Side-chain swaps in a nanobody against a YdhG-like protein

The target is a YdhG-like domain-containing protein from Flavobacteriales. The site spans strands and loops, and mixes aromatic side chains with positively charged lysines and arginines.

Target sequence: MKPSEVYILRQSSAFQEIIFYVISVIEQEIEGVELLFKWGIPYFYYHKKPFIYIAPNKTKGFVDVGFARGFQLHLHQSILIDENRNTVKSLRYFNIDSVDDSVLRDLIQEAKLLYKKIA

Starting nanobody sequence: EVQLVESGGGLVQPGGSLRLSCAASGFTFDPEYGIGWVRRAPGKGEELVARYTLGPGFTYYADSVKGRFTISADISKNTAYLQMNSLRVEDTAVYYCAREDFSGEEDGYFDIWGQGTLVTVSS

Co-folded model of the target and the binder:
């Protein structure tokens, strides 16, 4: 079993529902994306570079979906959270009902355009 | 050439403070990298003191320094820092800045190292 799968299965059932849904959407939207386990969290790589990570926060009660190059995104800026970070902006989901599918897919597709193939 | 250059080491009394700097050249601070501070004291092996992810800003601190040391980075200056407060004699060591490459399956692999800066804490 992959380290990311072990990590996800240890989360609460509410968090697992969010995490698995977000994973399925990313894999559906992006051909050739790789799910790795970095810094103790699931971290998608695209074209061998950090793309999107998924970090549950039990204390604050949300799942953080962080776009590695989020400062270069233009869509849905009122929803994305930067928290004084330098490159990352996040969507934060408190429950499955708060996941806006169209916003998530829009941002994934915009983020994809920031990545060039490695020769 | 890819380089990391440490500065800010020196002699300080117990309870004092120092701020170490790690200036990078030949590459840009980017989400695919992290910066670590590793120290080596006489007669001891290497100890990872702190780590920082340049994208998300996640931090790690060794228990021996937690609450006293703070790692940070200024991406616009391509520089990382280690603020060391409440210094103790056992903090005496050569401090190395190192770049962590996140392309492997495991964290903690450092591929580029600085030359080190000596910190001496003596009464």
């Amino acid at each position: 079993m992959k380290p990311s799968e072990v990590y996800i299965l240890r989360q609460s059932s509410a968090f697992q529902e969010i995490i698995f849904y977000v994973i399925s959407v990313i894999e559906q939207e992006i051909e050739g994306v790789e799910l790795l386990f970095k810094w103790g969290i699931p971290y998608f790589y695209y074209h061998k570079k950090p793309f999107i990570y998924i970090a549950p926060n039990k204390t604050k009660g949300f799942v953080d979906v962080g776009f590695a190059r989020g400062f270069q995104l233009h869509l849905h800026q009122s929803i994305l959270i930067d928290e004084n970070r330098n490159t990352v902006k996040s969507l934060r989901y408190f429950n499955i009902d708060s996941v806006d599918d169209s916003v998530l897919r829009d941002l994934i597709q915009e983020a994809k355009l920031l990545y060039k193939k490695i020769a | 050439e890819v380089q990391l250059v440490e500065s800010g080491g020196g002699l300080v009394q117990p309870g004092g403070s120092l701020r170490l700097s790690c200036a990078a050249s030949g590459f840009t601070f980017d989400p695919e990298y992290g910066i670590g501070w590793v120290r080596r004291a006489p007669g001891k092996g290497e100890e990872l003191v702190a780590r920082y992810t340049l994208g998300p800003g996640f931090t790690y601190y060794a228990d021996s320094v937690k609450g006293r040391f703070t790692i940070s980075a200024d991406i616009s200056k391509n520089t990382a820092y280690l603020q060391m407060n409440s210094l103790r004699v056992e903090d005496t060591a050569v401090y190395y800045c190192a770049r962590e490459d996140f392309s492997g399956e495991e964290d903690g692999y450092f591929d580029i190292w600085g030359q080190g800066t000596l910190v001496t804490v003596s009464s």

Residues are numbered sequentially along each chain, not by an antibody scheme. Every structure and outcome here comes from computational prediction, not measurement.

In the starting model, the binder's first recognition loop, CDR1, meets target Lys49, Pro50 and Arg69. CDR2 lies against target Trp39, Ile41 and Tyr53, while CDR3 reaches target Lys38, Trp39 and Tyr45. Each round makes one swap in the running best, initially this starting design.

Round 1. Binder Glu100, in CDR3, grazes target Trp39. What does swapping Glu100 to Gln do?

Result: The rank is about the same, and the swap is not kept. Gln100 has no stable target contact. Binder Pro56 shifts from target Val88 to Trp39, and binder Arg51 and Phe58 lose some packing. The charge at position 100 seems dispensable.

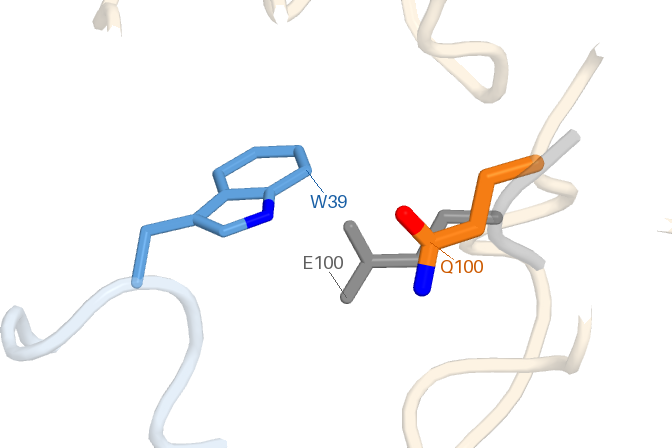
Glu100 to Gln beside target Trp39, with the old side chain gray, the new one orange and the target blue. Here and below, any dashes link polar atoms that lie close in one sampled model; the discussion ignores those that don't recur across predictions.

Round 2. Binder Gly104, in CDR3, hydrogen-bonds through its backbone to target Lys38. How does Gly104 to Trp fare?

Result: The swap is predicted to be tolerated, but brings no gain and is dropped. Trp104 gives up that bond and rests against target Glu34, Tyr45 and Lys48. Binder Tyr60 picks up target Trp39, while binder Pro31 leaves target Pro50. Gains and losses may cancel.

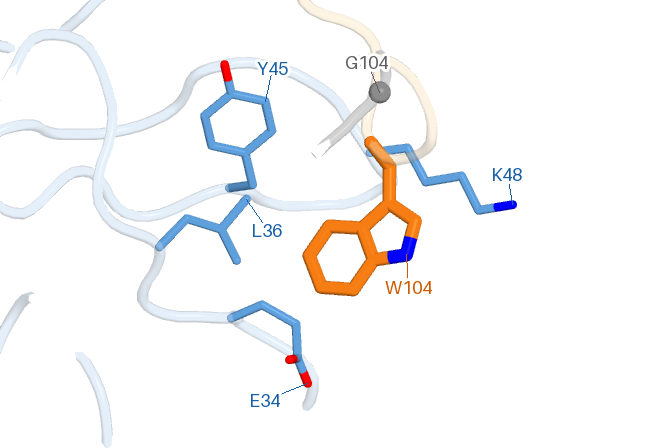
Gly104 to Trp with target Glu34, Leu36, Tyr45 and Lys48, the old binder overlaid on the new pose.

Round 3. Binder Asp107, in CDR3, lies against target Lys38 and hydrogen-bonds to the backbone of target Trp39. What follows from Asp107 to Met?

Result: Predicted affinity falls, so Asp stays. The variant has no reliable modelled placement. Methionine lacks the carboxylate, which probably costs both the hydrogen bond and the attraction to lysine.

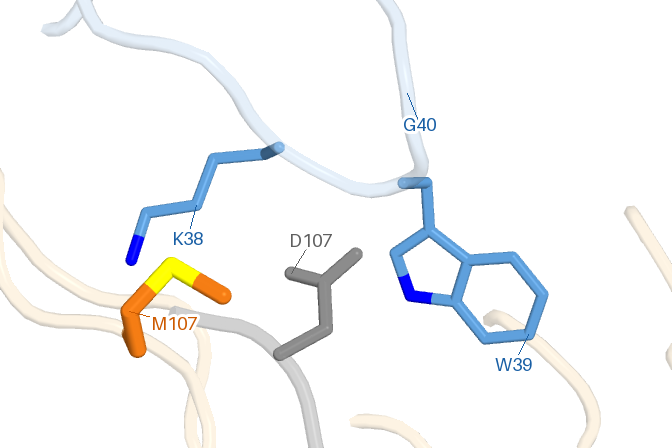
Asp107 to Met, overlaid on the earlier pose, with target Lys38, Trp39 and Gly40.

Round 4. Binder Tyr52, in CDR2, only brushes target Trp39 and Asn86. Where does Tyr52 to Asp rank?

Result: It ranks lower and is discarded, its position on the target uncertain. Such faint contacts do not explain the drop, though a short, acidic side chain may support the loop poorly.

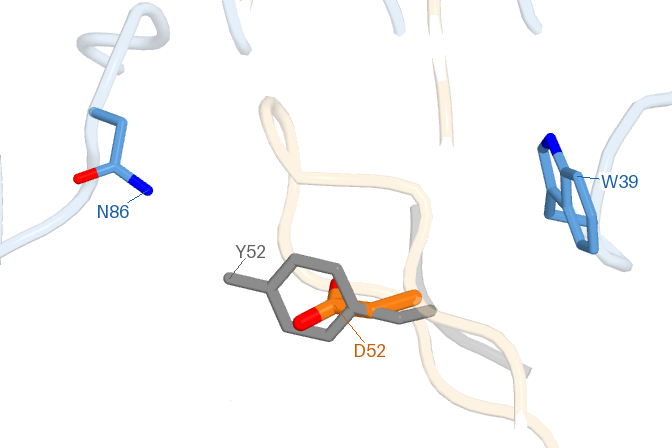
Tyr52 to Asp with target Trp39 and Asn86.

Round 5. Binder Tyr52 still skims target Trp39 and Asn86. What about Tyr52 to Arg?

Result: The variant scores level with the running best, which keeps Tyr. Arg52 touches target Trp39 lightly. Since arginine serves and aspartate does not, length or the absence of negative charge may matter more here than a ring.

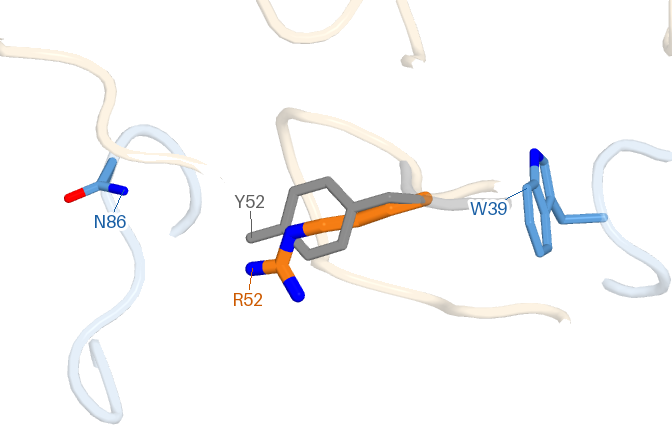
Tyr52 to Arg with target Trp39 and Asn86.

Round 6. Binder Asp107 contacts target Lys38 and bonds to the backbone of target Trp39. How does Asp107 to Tyr compare?

Result: The swap is predicted to destabilize the complex and is rejected. No dependable pose emerges. Tyrosine can form hydrogen bonds, but its bulky, neutral ring is probably a poor substitute for a carboxylate.

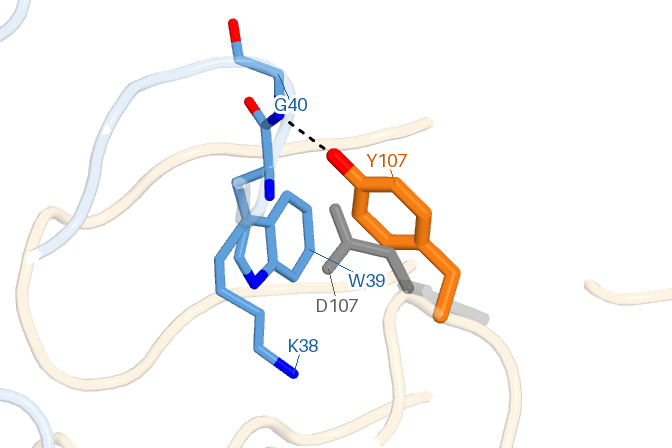
Asp107 to Tyr with target Lys38, Trp39 and Gly40.

Round 7. Binder Phe102, in CDR3, presses against target Trp39, and its backbone hydrogen-bonds to target Tyr45. What does Phe102 to Tyr change?

Result: Predicted affinity holds steady, and Phe remains. Tyr102 preserves both contacts, and binder Gly104 adds a backbone-to-backbone hydrogen bond with target Lys48. The extra hydroxyl appears to contribute little.

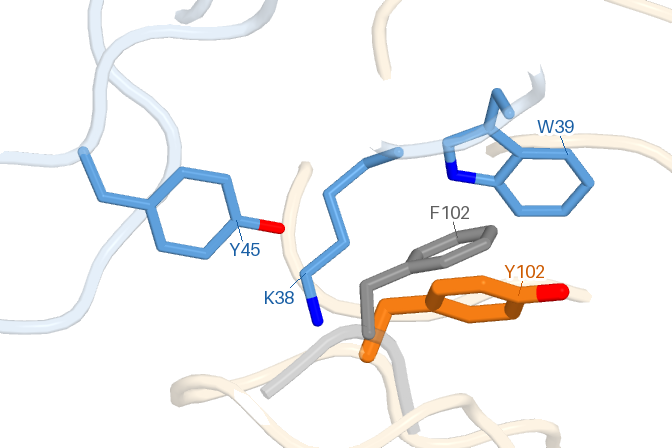
Phe102 to Tyr with target Lys38, Trp39 and Tyr45.

Round 8. Binder Asp30, in CDR1, makes marginal contact with target Arg69. What is the effect of Asp30 to Asn?

Result: The variant scores below the running best and is set aside. It cannot be placed with confidence. Asparagine is similar in size but neutral, which suggests that attraction to this basic patch counts even without close contact.

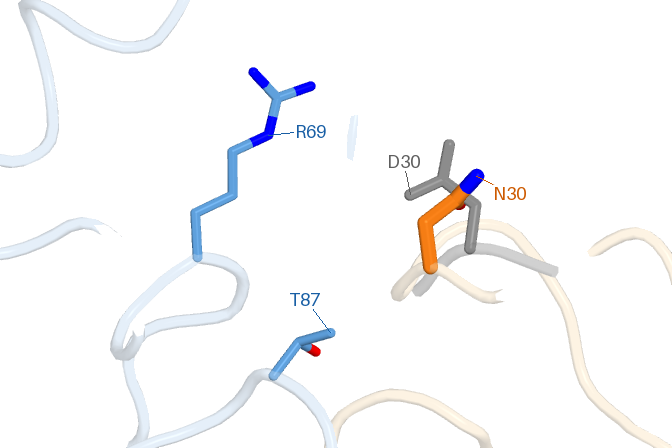
Asp30 to Asn with target Arg69 and Thr87.

Round 9. Binder Arg51, in CDR2, rests on target Trp39. What happens with Arg51 to Ser?

Result: The swap is predicted to be severely damaging, so Arg stays. The model finds no convincing arrangement. Arginine offers a long chain and a flat, charged end, both suited to a tryptophan ring, and serine is probably too short to reach.

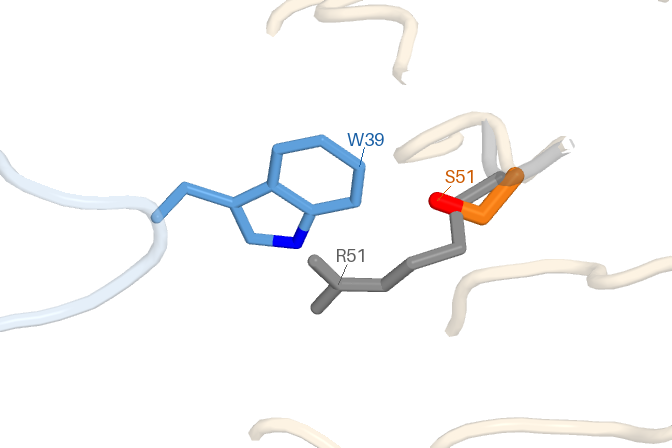
Arg51 to Ser, overlaid on the earlier pose, with target Trp39.

Round 10. With binder Arg51 still against target Trp39, how does Arg51 to Leu do?

Result: It ranks lower, lacks a trustworthy pose and is dropped. The loss is milder than with serine, so hydrophobic bulk may recover part of what arginine supplies, though not its reach or charge.

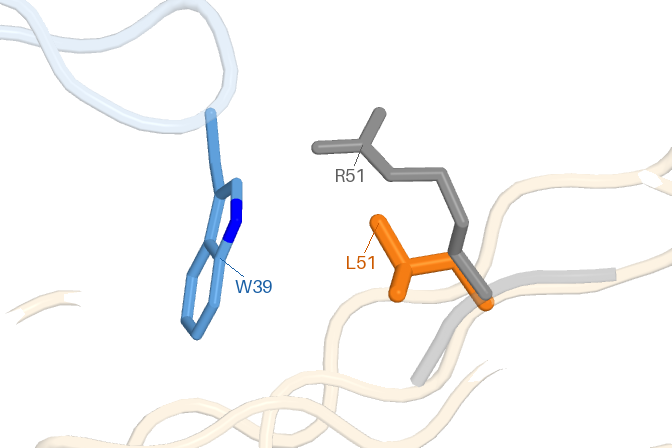
Arg51 to Leu with target Trp39.

Round 11. Binder Glu100 sits just within reach of target Trp39. What comes of Glu100 to Met?

Result: Predicted affinity falls sharply, and Glu is retained. The variant's placement is unresolved, and the slight original contact does not account for the loss. Because glutamine is tolerated, a polar tip may be needed here, perhaps to shape CDR3.

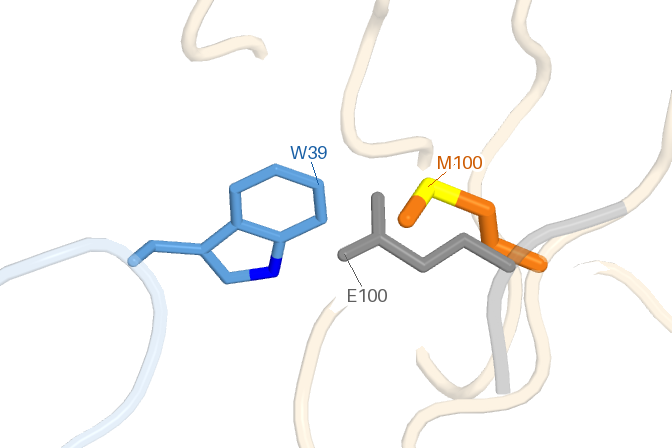
Glu100 to Met with target Trp39.

Round 12. Binder Thr53, in CDR2, leans on target Trp39. Where does Thr53 to Asn rank?

Result: It ranks higher and becomes the running best. Asn53 also lies against target Trp39, while binder Pro31 loses touch with target Pro50. The contacts leave the gain unexplained, although a flat amide may fit the ring better than branched threonine.

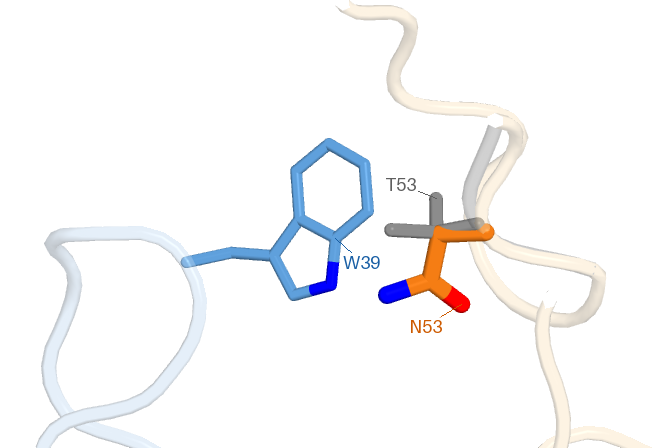
Thr53 to Asn with target Trp39.

Round 13. Binder Asn53 now sits against target Trp39. What does Asn53 to Arg do?

Result: The variant scores far below the running best, so Asn stays. No reliable pose is found. Threonine and asparagine are both compact, whereas arginine may crowd the site or repel nearby binder Arg51.

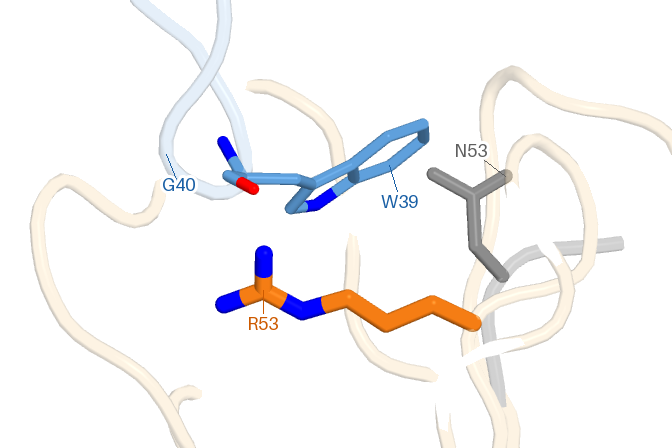
Asn53 to Arg with target Trp39 and Gly40.

Round 14. In the running best, binder Asp107 forms a salt bridge with target Lys38 and a hydrogen bond to the backbone of target Trp39. How does Asp107 to Glu fare?

Result: The swap is predicted to stabilize the complex and is carried forward. Glu107 keeps the hydrogen bond and lies against target Lys38, without the salt bridge. Binder Pro31 gains contact with target Arg69, and binder Glu32 leaves target Pro50. Unlike methionine and tyrosine, glutamate retains the carboxylate, and its extra length may reach the backbone more comfortably.

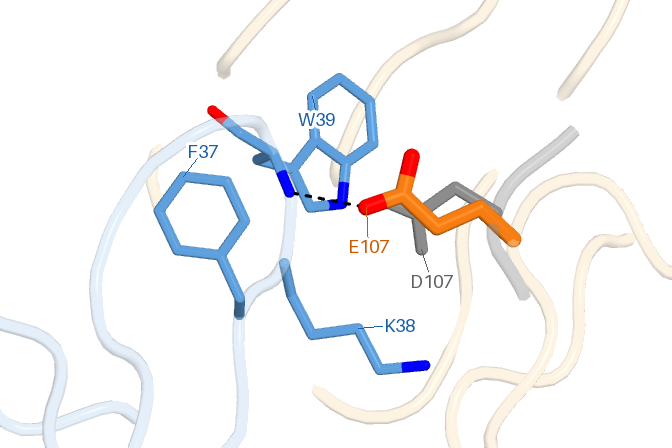
Asp107 to Glu with target Phe37, Lys38 and Trp39.

Round 15. Binder Glu32, in CDR1, lies along target Lys49 and forms salt bridges with it and target Arg69. What follows from Glu32 to Asp?

Result: Predicted affinity rises, and the swap joins the running best. Asp32 keeps the same contacts. Elsewhere, binder Ser103 meets target Lys48, and binder Gly104 loses its bond to target Lys38. A shorter acid may give up less flexibility in making the same bridges, though the contacts do not settle this.

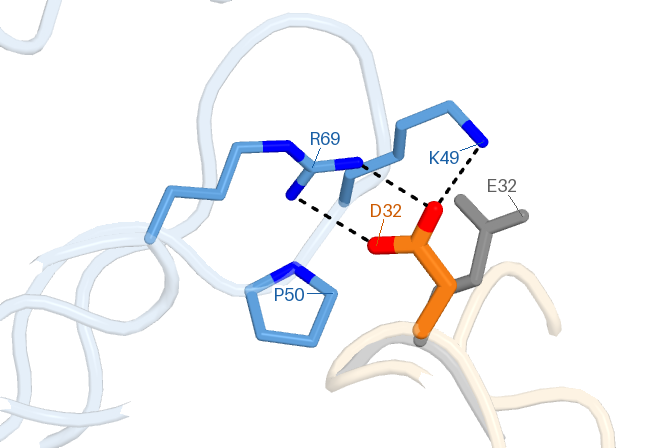
Glu32 to Asp with target Lys49, Pro50 and Arg69.

Round 16. Binder Phe102 now touches target Trp39 and Pro50, with its backbone bonded to target Tyr45. How does Phe102 to Met compare?

Result: The rank hardly moves, and Phe stays. Met102 keeps the contacts with target Trp39 and Tyr45, loses Pro50 and adds a backbone hydrogen bond to Lys38. Among other shifts, binder Asn53 bonds to target Tyr43. A flexible hydrophobic chain can apparently stand in for the ring.

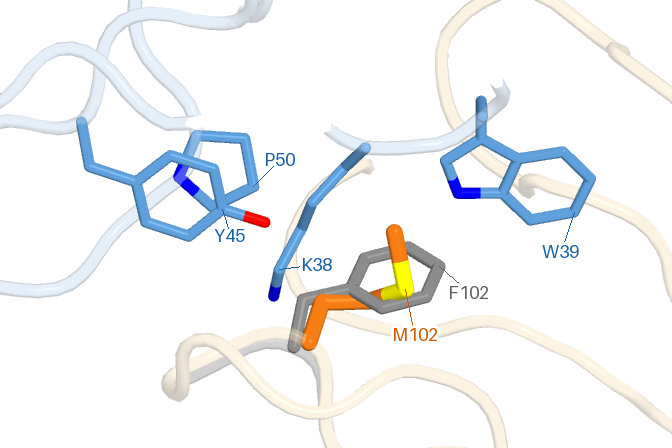
Phe102 to Met with target Lys38, Trp39, Tyr45 and Pro50.

The best design overall comes from round 15 and carries Thr53 to Asn, Asp107 to Glu and Glu32 to Asp. It ranks far higher than the start, and its interface is predicted with confidence.

Final sequence: EVQLVESGGGLVQPGGSLRLSCAASGFTFDPDYGIGWVRRAPGKGEELVARYNLGPGFTYYADSVKGRFTISADISKNTAYLQMNSLRVEDTAVYYCAREDFSGEEEGYFDIWGQGTLVTVSS

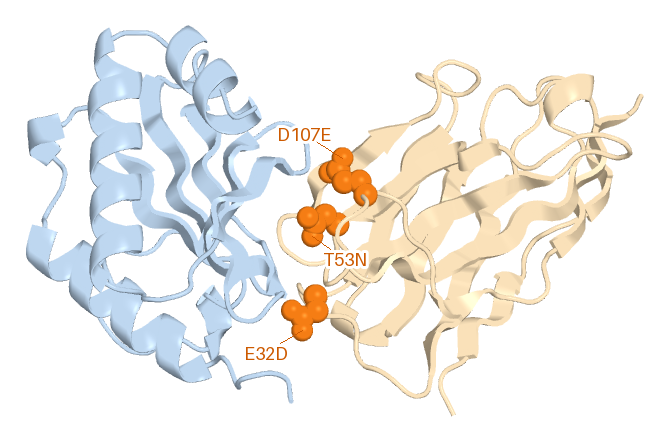
The whole final complex, with the target pale blue, the binder pale orange and the side chains that differ from the start as orange spheres.

The predictions favor a binder that surrounds target Trp39, using binder Arg51, Asn53, Phe58 and Phe102. Among the residues tried, position 51 does best with arginine and position 53 with compact, polar asparagine, while position 102 accepts Phe, Tyr or Met. Binder Pro31, Pro56 and Ile75 add further packing, but like Phe58 they are untested.

They also favor acids facing the target's basic residues: binder Asp32 bridging target Lys49 and Arg69, binder Asp30 nearby, and binder Glu107 beside target Lys38, bonded to the Trp39 backbone. In the binder, they argue against Ser or Leu at 51, Asp at 52, Arg at 53, Met at 100, and removing the charge at 30 or 107. The predicted gains all come from modest changes in side-chain shape that preserve polarity and charge.